Side-chain substitutions in a minibinder designed against a bacterial MarR-family regulator

Target, a DNA-binding transcriptional regulator of the MarR family: MSKLVRNFVTESSTTDRSPATAAAPEQHSTAWVQSWQRSETLDALRSLLDVSHRATPALARRAGLTHTEMAVLEHVMENPTGPSELAQRLGVTSAAASGIVDRLAARGHVERQPHATDRRRTVVAVTPTGREEVLGHLLPMFMELARVDASLDEDERAVVLRFLRDAERAVQRLL

Starting minibinder, 79 residues: MSDDSSSSESRAERAKELRKTLAKLLRKLLKQVRRQNTDPDMIEFAEKELKELEESEDDEDEDESVAEFFDFMIFFLIS

This is the structural model for those sequences.
Amino acid sequence: MSKLVRNFVTESSTTDRSPATAAAPEQHSTAWVQSWQRSETLDALRSLLDVSHRATPALARRAGLTHTEMAVLEHVMENPTGPSELAQRLGVTSAAASGIVDRLAARGHVERQPHATDRRRTVVAVTPTGREEVLGHLLPMFMELARVDASLDEDERAVVLRFLRDAERAVQRLL
Amino acid sequence: MSDDSSSSESRAERAKELRKTLAKLLRKLLKQVRRQNTDPDMIEFAEKELKELEESEDDEDEDESVAEFFDFMIFFLIS
């Protein structure tokens, strides 16, 4: 029906009222700040970001690895990487990076290999055991996310994508 | 583009290894979720994924898709 009705009344399938430019009874909001109401969507976004910040430390704890060891393992899983590059990315000395690699290798999580195109160079790559360790802890979480994503219909997906992209853009302005 | 058969074979072998790893991990997940018996929709979803993965054995395109899925999953977390 009229788009004007949507603009002034939040009649979506939301069972509770939500903050908007117009609210169900008598205009709740004239300006977001002046009629402050807690935004459920912004609260949910903040909560997701908070939980996400804890994921890597939790993964490291489950794997019995330090934060830095897990960071090395995750990085080399994406691409086999040379020791100097690892040192640079971690903000540590080459000796410290080498020590981390030695400990991961001793556990069977990584191994040193010749570089694919320059065999005089050495890279660090994940082993099948190291891959299983990281992915075994990640898979349950991602299967839940995949199931949730698969349950969205086309209209729901479009709304979610727009919100996430707009939120990303807002954060990028601080960067 | 010239054939880089050595690199292509290495990627194919890695992708095949990741496929085996995914199947192993899905079976492990299913055992855990079935034992808890608290999420029948997750059981059904995971069973479907495992069945499709096993039915596409030796499908090189599926193996590469699995490898890309794992890369995405890791990238998602470390971001």
């Amino acid at each position: 029906m009229s788009k004007l009705v949507r603009n002034f009344v939040t009649e979506s399938s939301t069972t509770d009222r939500s903050p908007a430019t117009a609210a169900a009874p008598e205009q709740h909001s004239t300006a977001w700040v002046q009629s402050w109401q807690r935004s459920e969507t912004l609260d949910a976004l903040r909560s997701l970001l908070d939980v996400s910040h804890r994921a890597t430390p939790a993964l490291a704890r489950r794997a019995g690895l330090t934060h830095t060891e897990m960071a090395v393992l995750e990085h080399v899983m994406e691409n086999p990487t040379g020791p100097s590059e690892l040192a640079q990315r971690l903000g540590v000395t080459s000796a410290a990076a080498s020590g981390i690699v030695d400990r991961l290798a001793a556990r069977g999580h990584v191994e040193r290999q010749p570089h694919a195109t320059d065999r005089r160079r050495t890279v660090v790559a994940v082993t099948p055991t190291g891959r299983e360790e990281v992915l075994g802890h990640l898979l349950p979480m991602f299967m839940e996310l995949a199931r949730v994503d698969a349950s969205l219909d086309e209209d729901e997906r479009a709304v979610v994508l727009r919100f996430l992209r707009d939120a990303e853009r807002a954060v990028q302005r601080l960067l | 583009m010239s054939d880089d058969s050595s690199s292509s074979e290495s990627r194919a072998e890695r992708a095949k290894e990741l496929r085996k790893t995914l199947a192993k991990l899905l079976r492990k997940l299913l055992k855990q979720v079935r034992r808890q018996n608290t999420d029948p929709d997750m059981i059904e979803f995971a069973e479907k994924e495992l069945k499709e993965l096993e039915e596409s054995e030796d499908d090189e395109d599926e193996d590469e898709s699995v490898a890309e899925f794992f890369d995405f999953m890791i990238f998602f977390l470390i971001s």

The site was helical, with a nonpolar stretch from Leu135 to Met143 flanked by charged residues: Arg131 and Glu132 at one end, Glu144 and Arg147 at the other. The binder's helix 1 ran from Arg131 to Met143, helix 2 covered Met143 to Arg147, and helix 3 met Leu135, Leu138, Phe142, Glu74 and Met77. All structures and outcomes described here were computed, and none was verified experimentally. Each design was compared with the parent sequence, meaning the best one up to that point. Substituted positions belong to the binder, and the residues they touched belong to the target.

Design 1. Glutamine was placed in helix 1 instead of Leu18, which had rested against Arg131. The change seemed to help predicted binding, and this became the parent sequence. Gln18 made no lasting contact, although elsewhere the binder's Phe76 reached Ala55 and its Ile74 reached Glu78. A polar residue may suit the charged edge of the site, but the local contacts did not explain the gain.

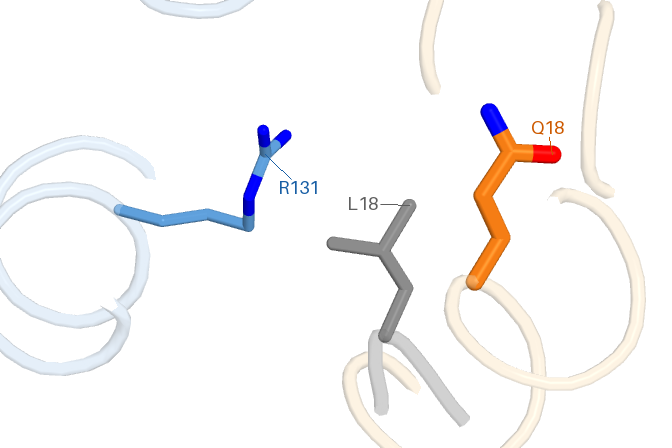
Glutamine in place of Leu18 near target Arg131, with the old side chain gray, the new one orange and target residues blue. Dashes in these pictures mark polar contacts in a single prediction; the text counts only contacts that most of the models share.

Design 2. Methionine was introduced in place of both Leu26 (helix 1), which touched Leu139 and Met143, and Ile74 (helix 3), which touched Met77 and Glu78. As a result, predicted affinity was neither gained nor lost, and the parent sequence stood. Met26 retained only Met143, while Met74 kept the same partners. Flexible nonpolar side chains apparently served about as well as the originals.

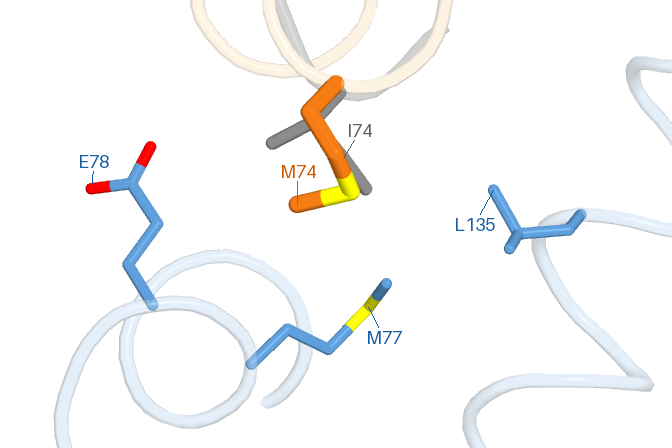
Methionine in place of Ile74, with target Met77, Glu78 and Leu135.

Design 3. Helix 3 received serine in place of Met73 and histidine in place of Leu77. The methionine had contacted Leu135, Leu138 and Phe142, and the leucine Leu59, Glu74, Val134 and Leu138. For this binder, the pair greatly hindered predicted binding and was discarded. The complex could no longer be modelled reliably. Polar side chains probably fit poorly against this largely hydrophobic surface, though neither substitution was examined alone.

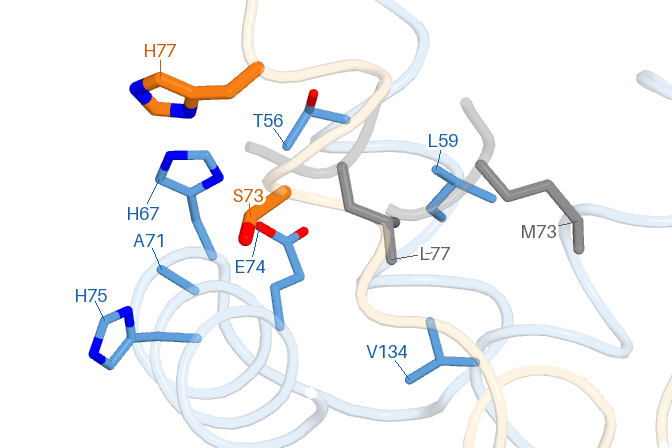
Histidine in place of Leu77 and serine in place of Met73, overlaid on the earlier pose, with target residues including Leu59, Glu74 and Val134.

Design 4. This design had tyrosine in place of Leu29 (helix 1), leucine in place of Phe76 and valine in place of Leu77 (both helix 3). Leu29 had touched Leu139, Pro140 and Met143; Phe76 had touched Ala55, Leu138, Met141 and Phe142; and Leu77 lay between Leu59, Glu74, Val134 and Leu138. The changes seemed to improve modelled binding, and all were carried forward. Tyr29 preserved the leucine's contacts, Leu76 kept Phe142, and Val77 kept Leu138 while its backbone formed a hydrogen bond to Thr56. The binder's Phe45 also reached Ala150. Smaller nonpolar residues may have let helix 3 settle differently, but individual contributions could not be separated.

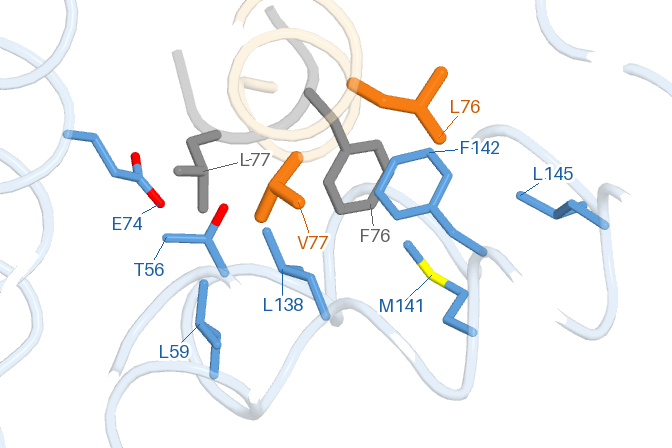
Valine in place of Leu77 and leucine in place of Phe76, with target residues including Thr56, Leu138 and Phe142.

Design 5. Tryptophan was put in place of Arg14 (helix 1) and glycine in place of Asp58 (a loop). Neither old residue consistently touched the target in the parent sequence. Predicted affinity rose as a result, and both were retained. Trp14 lay against Arg131, which also gained a hydrogen bond from the binder's Gln18, while Gly58 made no contact. An aromatic ring plausibly suits an arginine better than another positive charge does, although the glycine may have contributed.

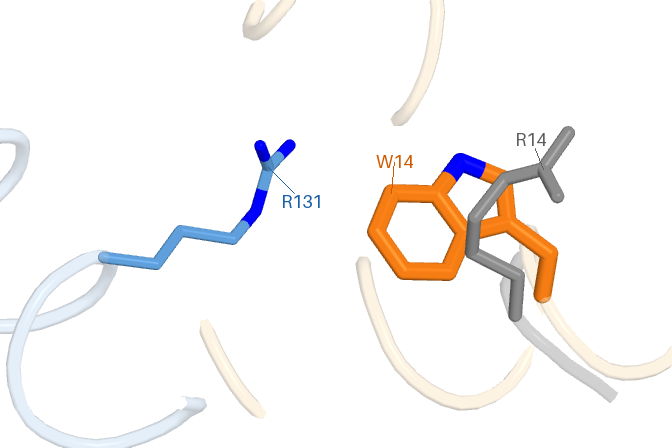
Tryptophan in place of Arg14, with target Arg131.

Design 6. Glutamate was introduced in place of Leu22 (helix 1), which grazed Leu139, and alanine in place of Asp41 (helix 2), which grazed Arg147. For this binder, the pair was predicted to hinder binding severely and was dropped. Glu22 lay at the fringe of Leu135, Ala41 remained marginal, and the binder's Leu76 and Val77 lost Phe142 and Leu138, respectively. A charge beside the hydrophobic stretch may have disturbed the fit, and removing an acid near Arg147 could have added to the cost.

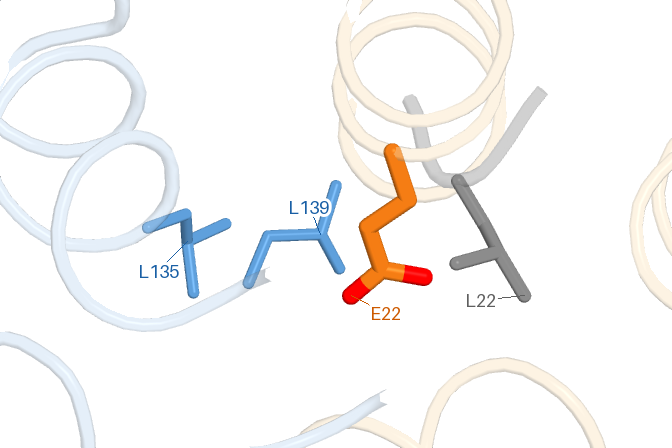
Glutamate in place of Leu22, with target Leu135 and Leu139.

Design 7. Glutamate was placed in helix 2 instead of Met42, which spanned Met143, Glu144 and Arg147. The change seemed to hurt predicted binding and was not kept. Glu42 formed a salt bridge with Arg147 but left Met143 and Glu144. The ion pair apparently could not replace the methionine's broader packing.

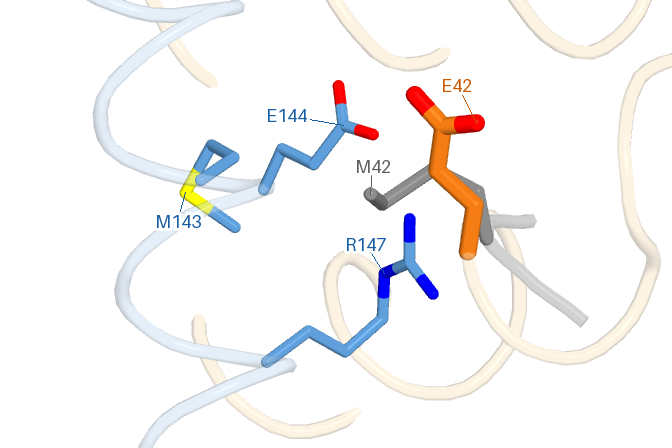
Glutamate in place of Met42, with target Met143, Glu144 and Arg147.

Design 8. Tryptophan was put in place of Phe45 (helix 2), which covered Met143, Ala146, Arg147 and Ala150, and glycine in place of Phe70 (helix 3), which touched Leu135. As a result, much predicted affinity was lost, and the parent sequence stood. Trp45 missed both alanines, Gly70 only brushed Arg131 and Leu135, and the binder's Met73 left Leu138. Either a poorly fitting larger ring or the loss of a ring to helix-weakening glycine could have been responsible.

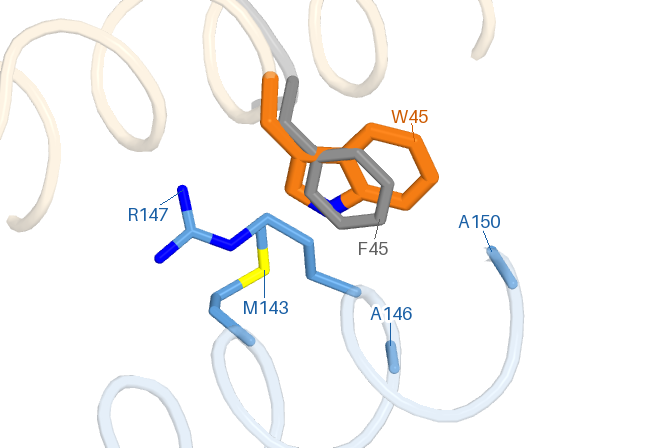
Tryptophan in place of Phe45, with target Met143, Ala146, Arg147 and Ala150.

Design 9. Methionine in place of Phe45, the ring lying across Met143 to Ala150, was the sole substitution. For this binder, it hindered modelled binding and was set aside. Met45 kept Met143, Ala146 and Arg147 but, like tryptophan, missed Ala150. This suggested that the surface rewarded phenylalanine's shape beyond simple hydrophobicity.

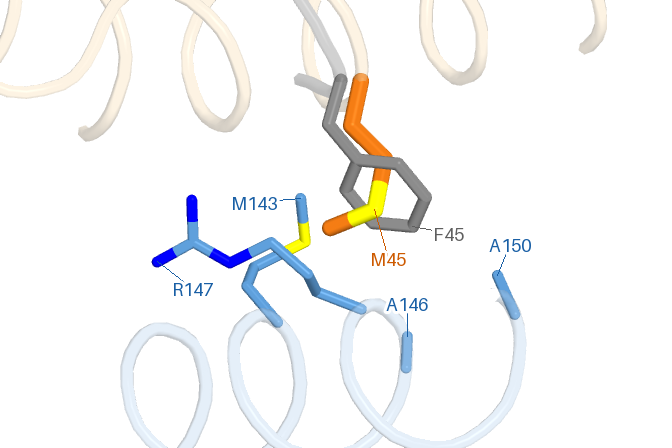
Methionine in place of Phe45, with target Met143, Ala146, Arg147 and Ala150.

Design 10. Aspartate was introduced in place of Ser2, in the N-terminal loop and free of target contacts. The change seemed to do nothing to predicted binding and was not adopted. Asp2 was likewise clear of the target, probably leaving its charge without a partner.

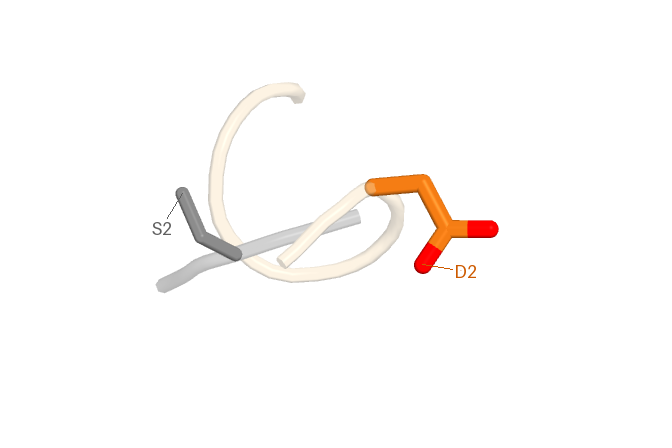
Aspartate in place of Ser2, with the old binder overlaid on the new pose and no target residue near enough to show.

Design 11. Isoleucine was put in place of both Thr21 and Leu25 (helix 1), and leucine in place of Ile74 (helix 3). Thr21 had skimmed Glu132, Leu25 had touched Leu135 and Gly136, and Ile74 had touched Met77 and Leu135. The resulting predicted affinity was essentially unchanged, so the parent sequence remained. Ile21 met Arg131 and Glu132, Ile25 added Glu132 and Leu139, and Leu74 kept the same neighbours. The added contacts did not account for this flat result.

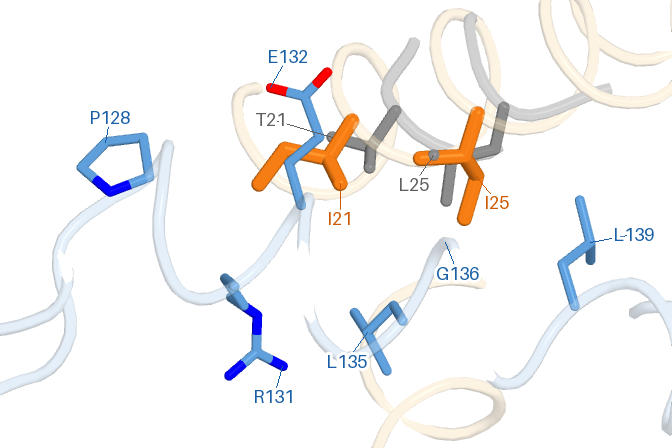
Isoleucine in place of Leu25 and Thr21, with target residues including Arg131, Glu132, Leu135 and Leu139.

Design 12. Histidine was introduced in place of Asp39, a loop residue that lay near the like-charged Glu144 and formed a salt bridge with Arg147. For this binder, the substitution weakened predicted binding and was dropped. His39 engaged neither residue, and the binder's Phe45 lost Ala150. The salt bridge apparently outweighed any repulsion and may have helped position helix 2.

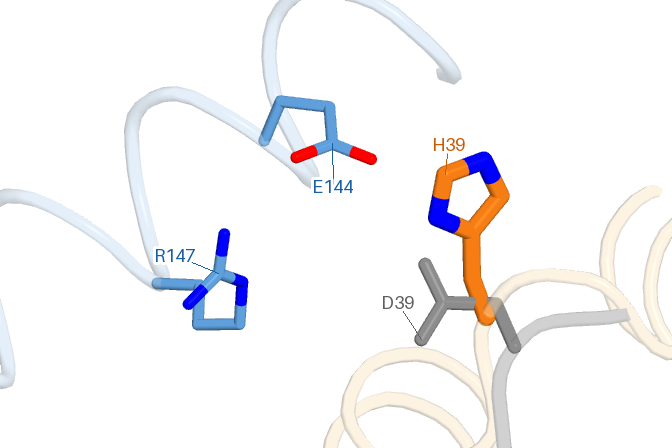
Histidine in place of Asp39, with target Glu144 and Arg147.

Design 13. Isoleucine was placed in helix 1 instead of Tyr29, which touched Leu139, Pro140 and Met143. The change seemed to hurt predicted binding greatly and was not retained. Ile29 lost Met143; the binder's Asp39 and Met42 lost Arg147, and its Phe45 lost Ala150. A shorter side chain branched near the backbone may have shifted the neighbouring loop and helix 2.

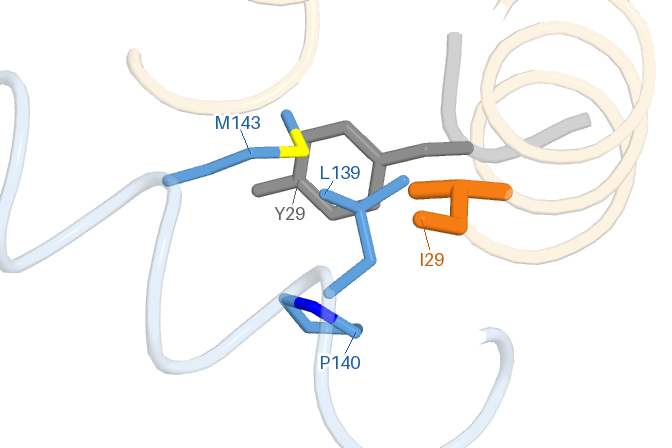
Isoleucine in place of Tyr29, with target Leu139, Pro140 and Met143.

Design 14. Helix 3 received leucine in place of Ile74, which touched Met77 and Leu135, and phenylalanine in place of Ile78, which touched Glu74. As a result, predicted affinity was gained, and this became the parent sequence. Leu74 preserved the old contacts, whereas Phe78 extended to Thr56, Leu59 and Met70 as well as Glu74. The ring's reach into this mostly nonpolar patch was the likelier cause, since Leu74 had also appeared in the neutral design 11, although Phe78 was never examined alone.

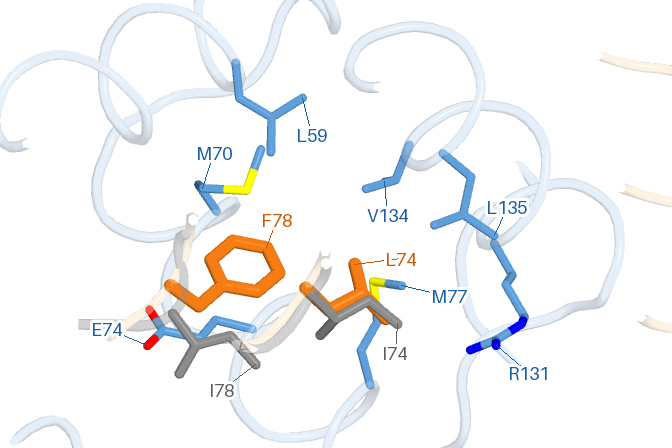
Phenylalanine in place of Ile78 and leucine in place of Ile74, with target residues including Leu59, Met70, Glu74 and Met77.

Design 15. Glutamine was put in place of Glu17, a helix 1 residue with no persistent target contact. For this binder, the substitution was predicted to be binding-neutral, and it was not carried forward. Gln17 also stayed off the target, suggesting that charge here mattered little.

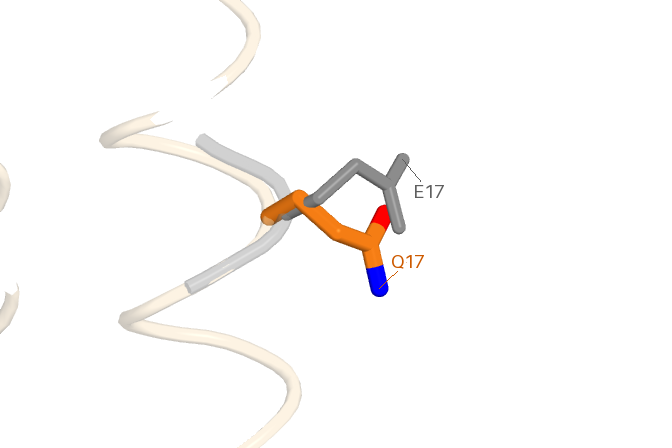
Glutamine in place of Glu17, with no target residue near enough to show.

Design 16. Valine was introduced in place of Tyr29 (helix 1), then touching Pro140 and Met143, and glutamine in place of Glu49 (helix 2), which had no regular partner. The changes seemed to hurt modelled binding severely and were discarded. Val29 touched Leu139, Pro140 and Met143, and Gln49 remained unengaged. As in design 13, the binder's Met42 lost Arg147 and its Phe45 lost Ala150. The recurrence implicated short, β-branched residues at position 29, though an effect of Gln49 was not excluded.

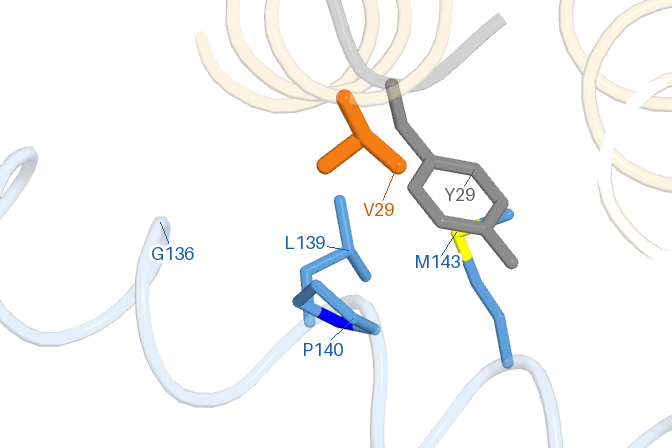
Valine in place of Tyr29, with target Gly136, Leu139, Pro140 and Met143.

Design 14 was the best overall, with a confidently modelled interface and far better predicted binding than the starting minibinder. It carried Trp14, Gln18, Tyr29, Gly58, Leu74, Leu76, Val77 and Phe78.

Final sequence: MSDDSSSSESRAEWAKEQRKTLAKLLRKYLKQVRRQNTDPDMIEFAEKELKELEESEGDEDEDESVAEFFDFMLFLVFS

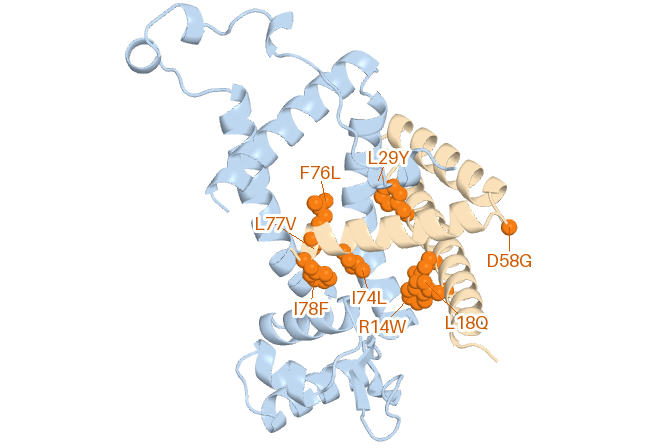
The final complex, with the target pale blue, the binder pale orange and side chains that differ from the start as orange spheres.

The predictions favored a nonpolar centre, with the binder's Leu25, Leu26, Phe70, Met73, Leu76 and Val77 covering the target from Leu135 to Met143. They favored aromatic rings around it: Trp14 on Arg131, Tyr29 on Pro140 and Met143, Phe45 reaching Ala150, and Phe78 by Leu59 and Met70. Near Arg147 they preferred an acid at binder position 39 and methionine at 42, while Gln18 supplied a hydrogen bond to Arg131. Positions 2 and 17 tolerated the polar exchanges tried, and 74 accepted several nonpolar side chains. The predictions argued against β-branched residues at 29, glutamate at 42 and either replacement of Phe45. On evidence from paired substitutions only, they also disfavored glycine at 70 and polar or charged side chains at 22, 73 and 77.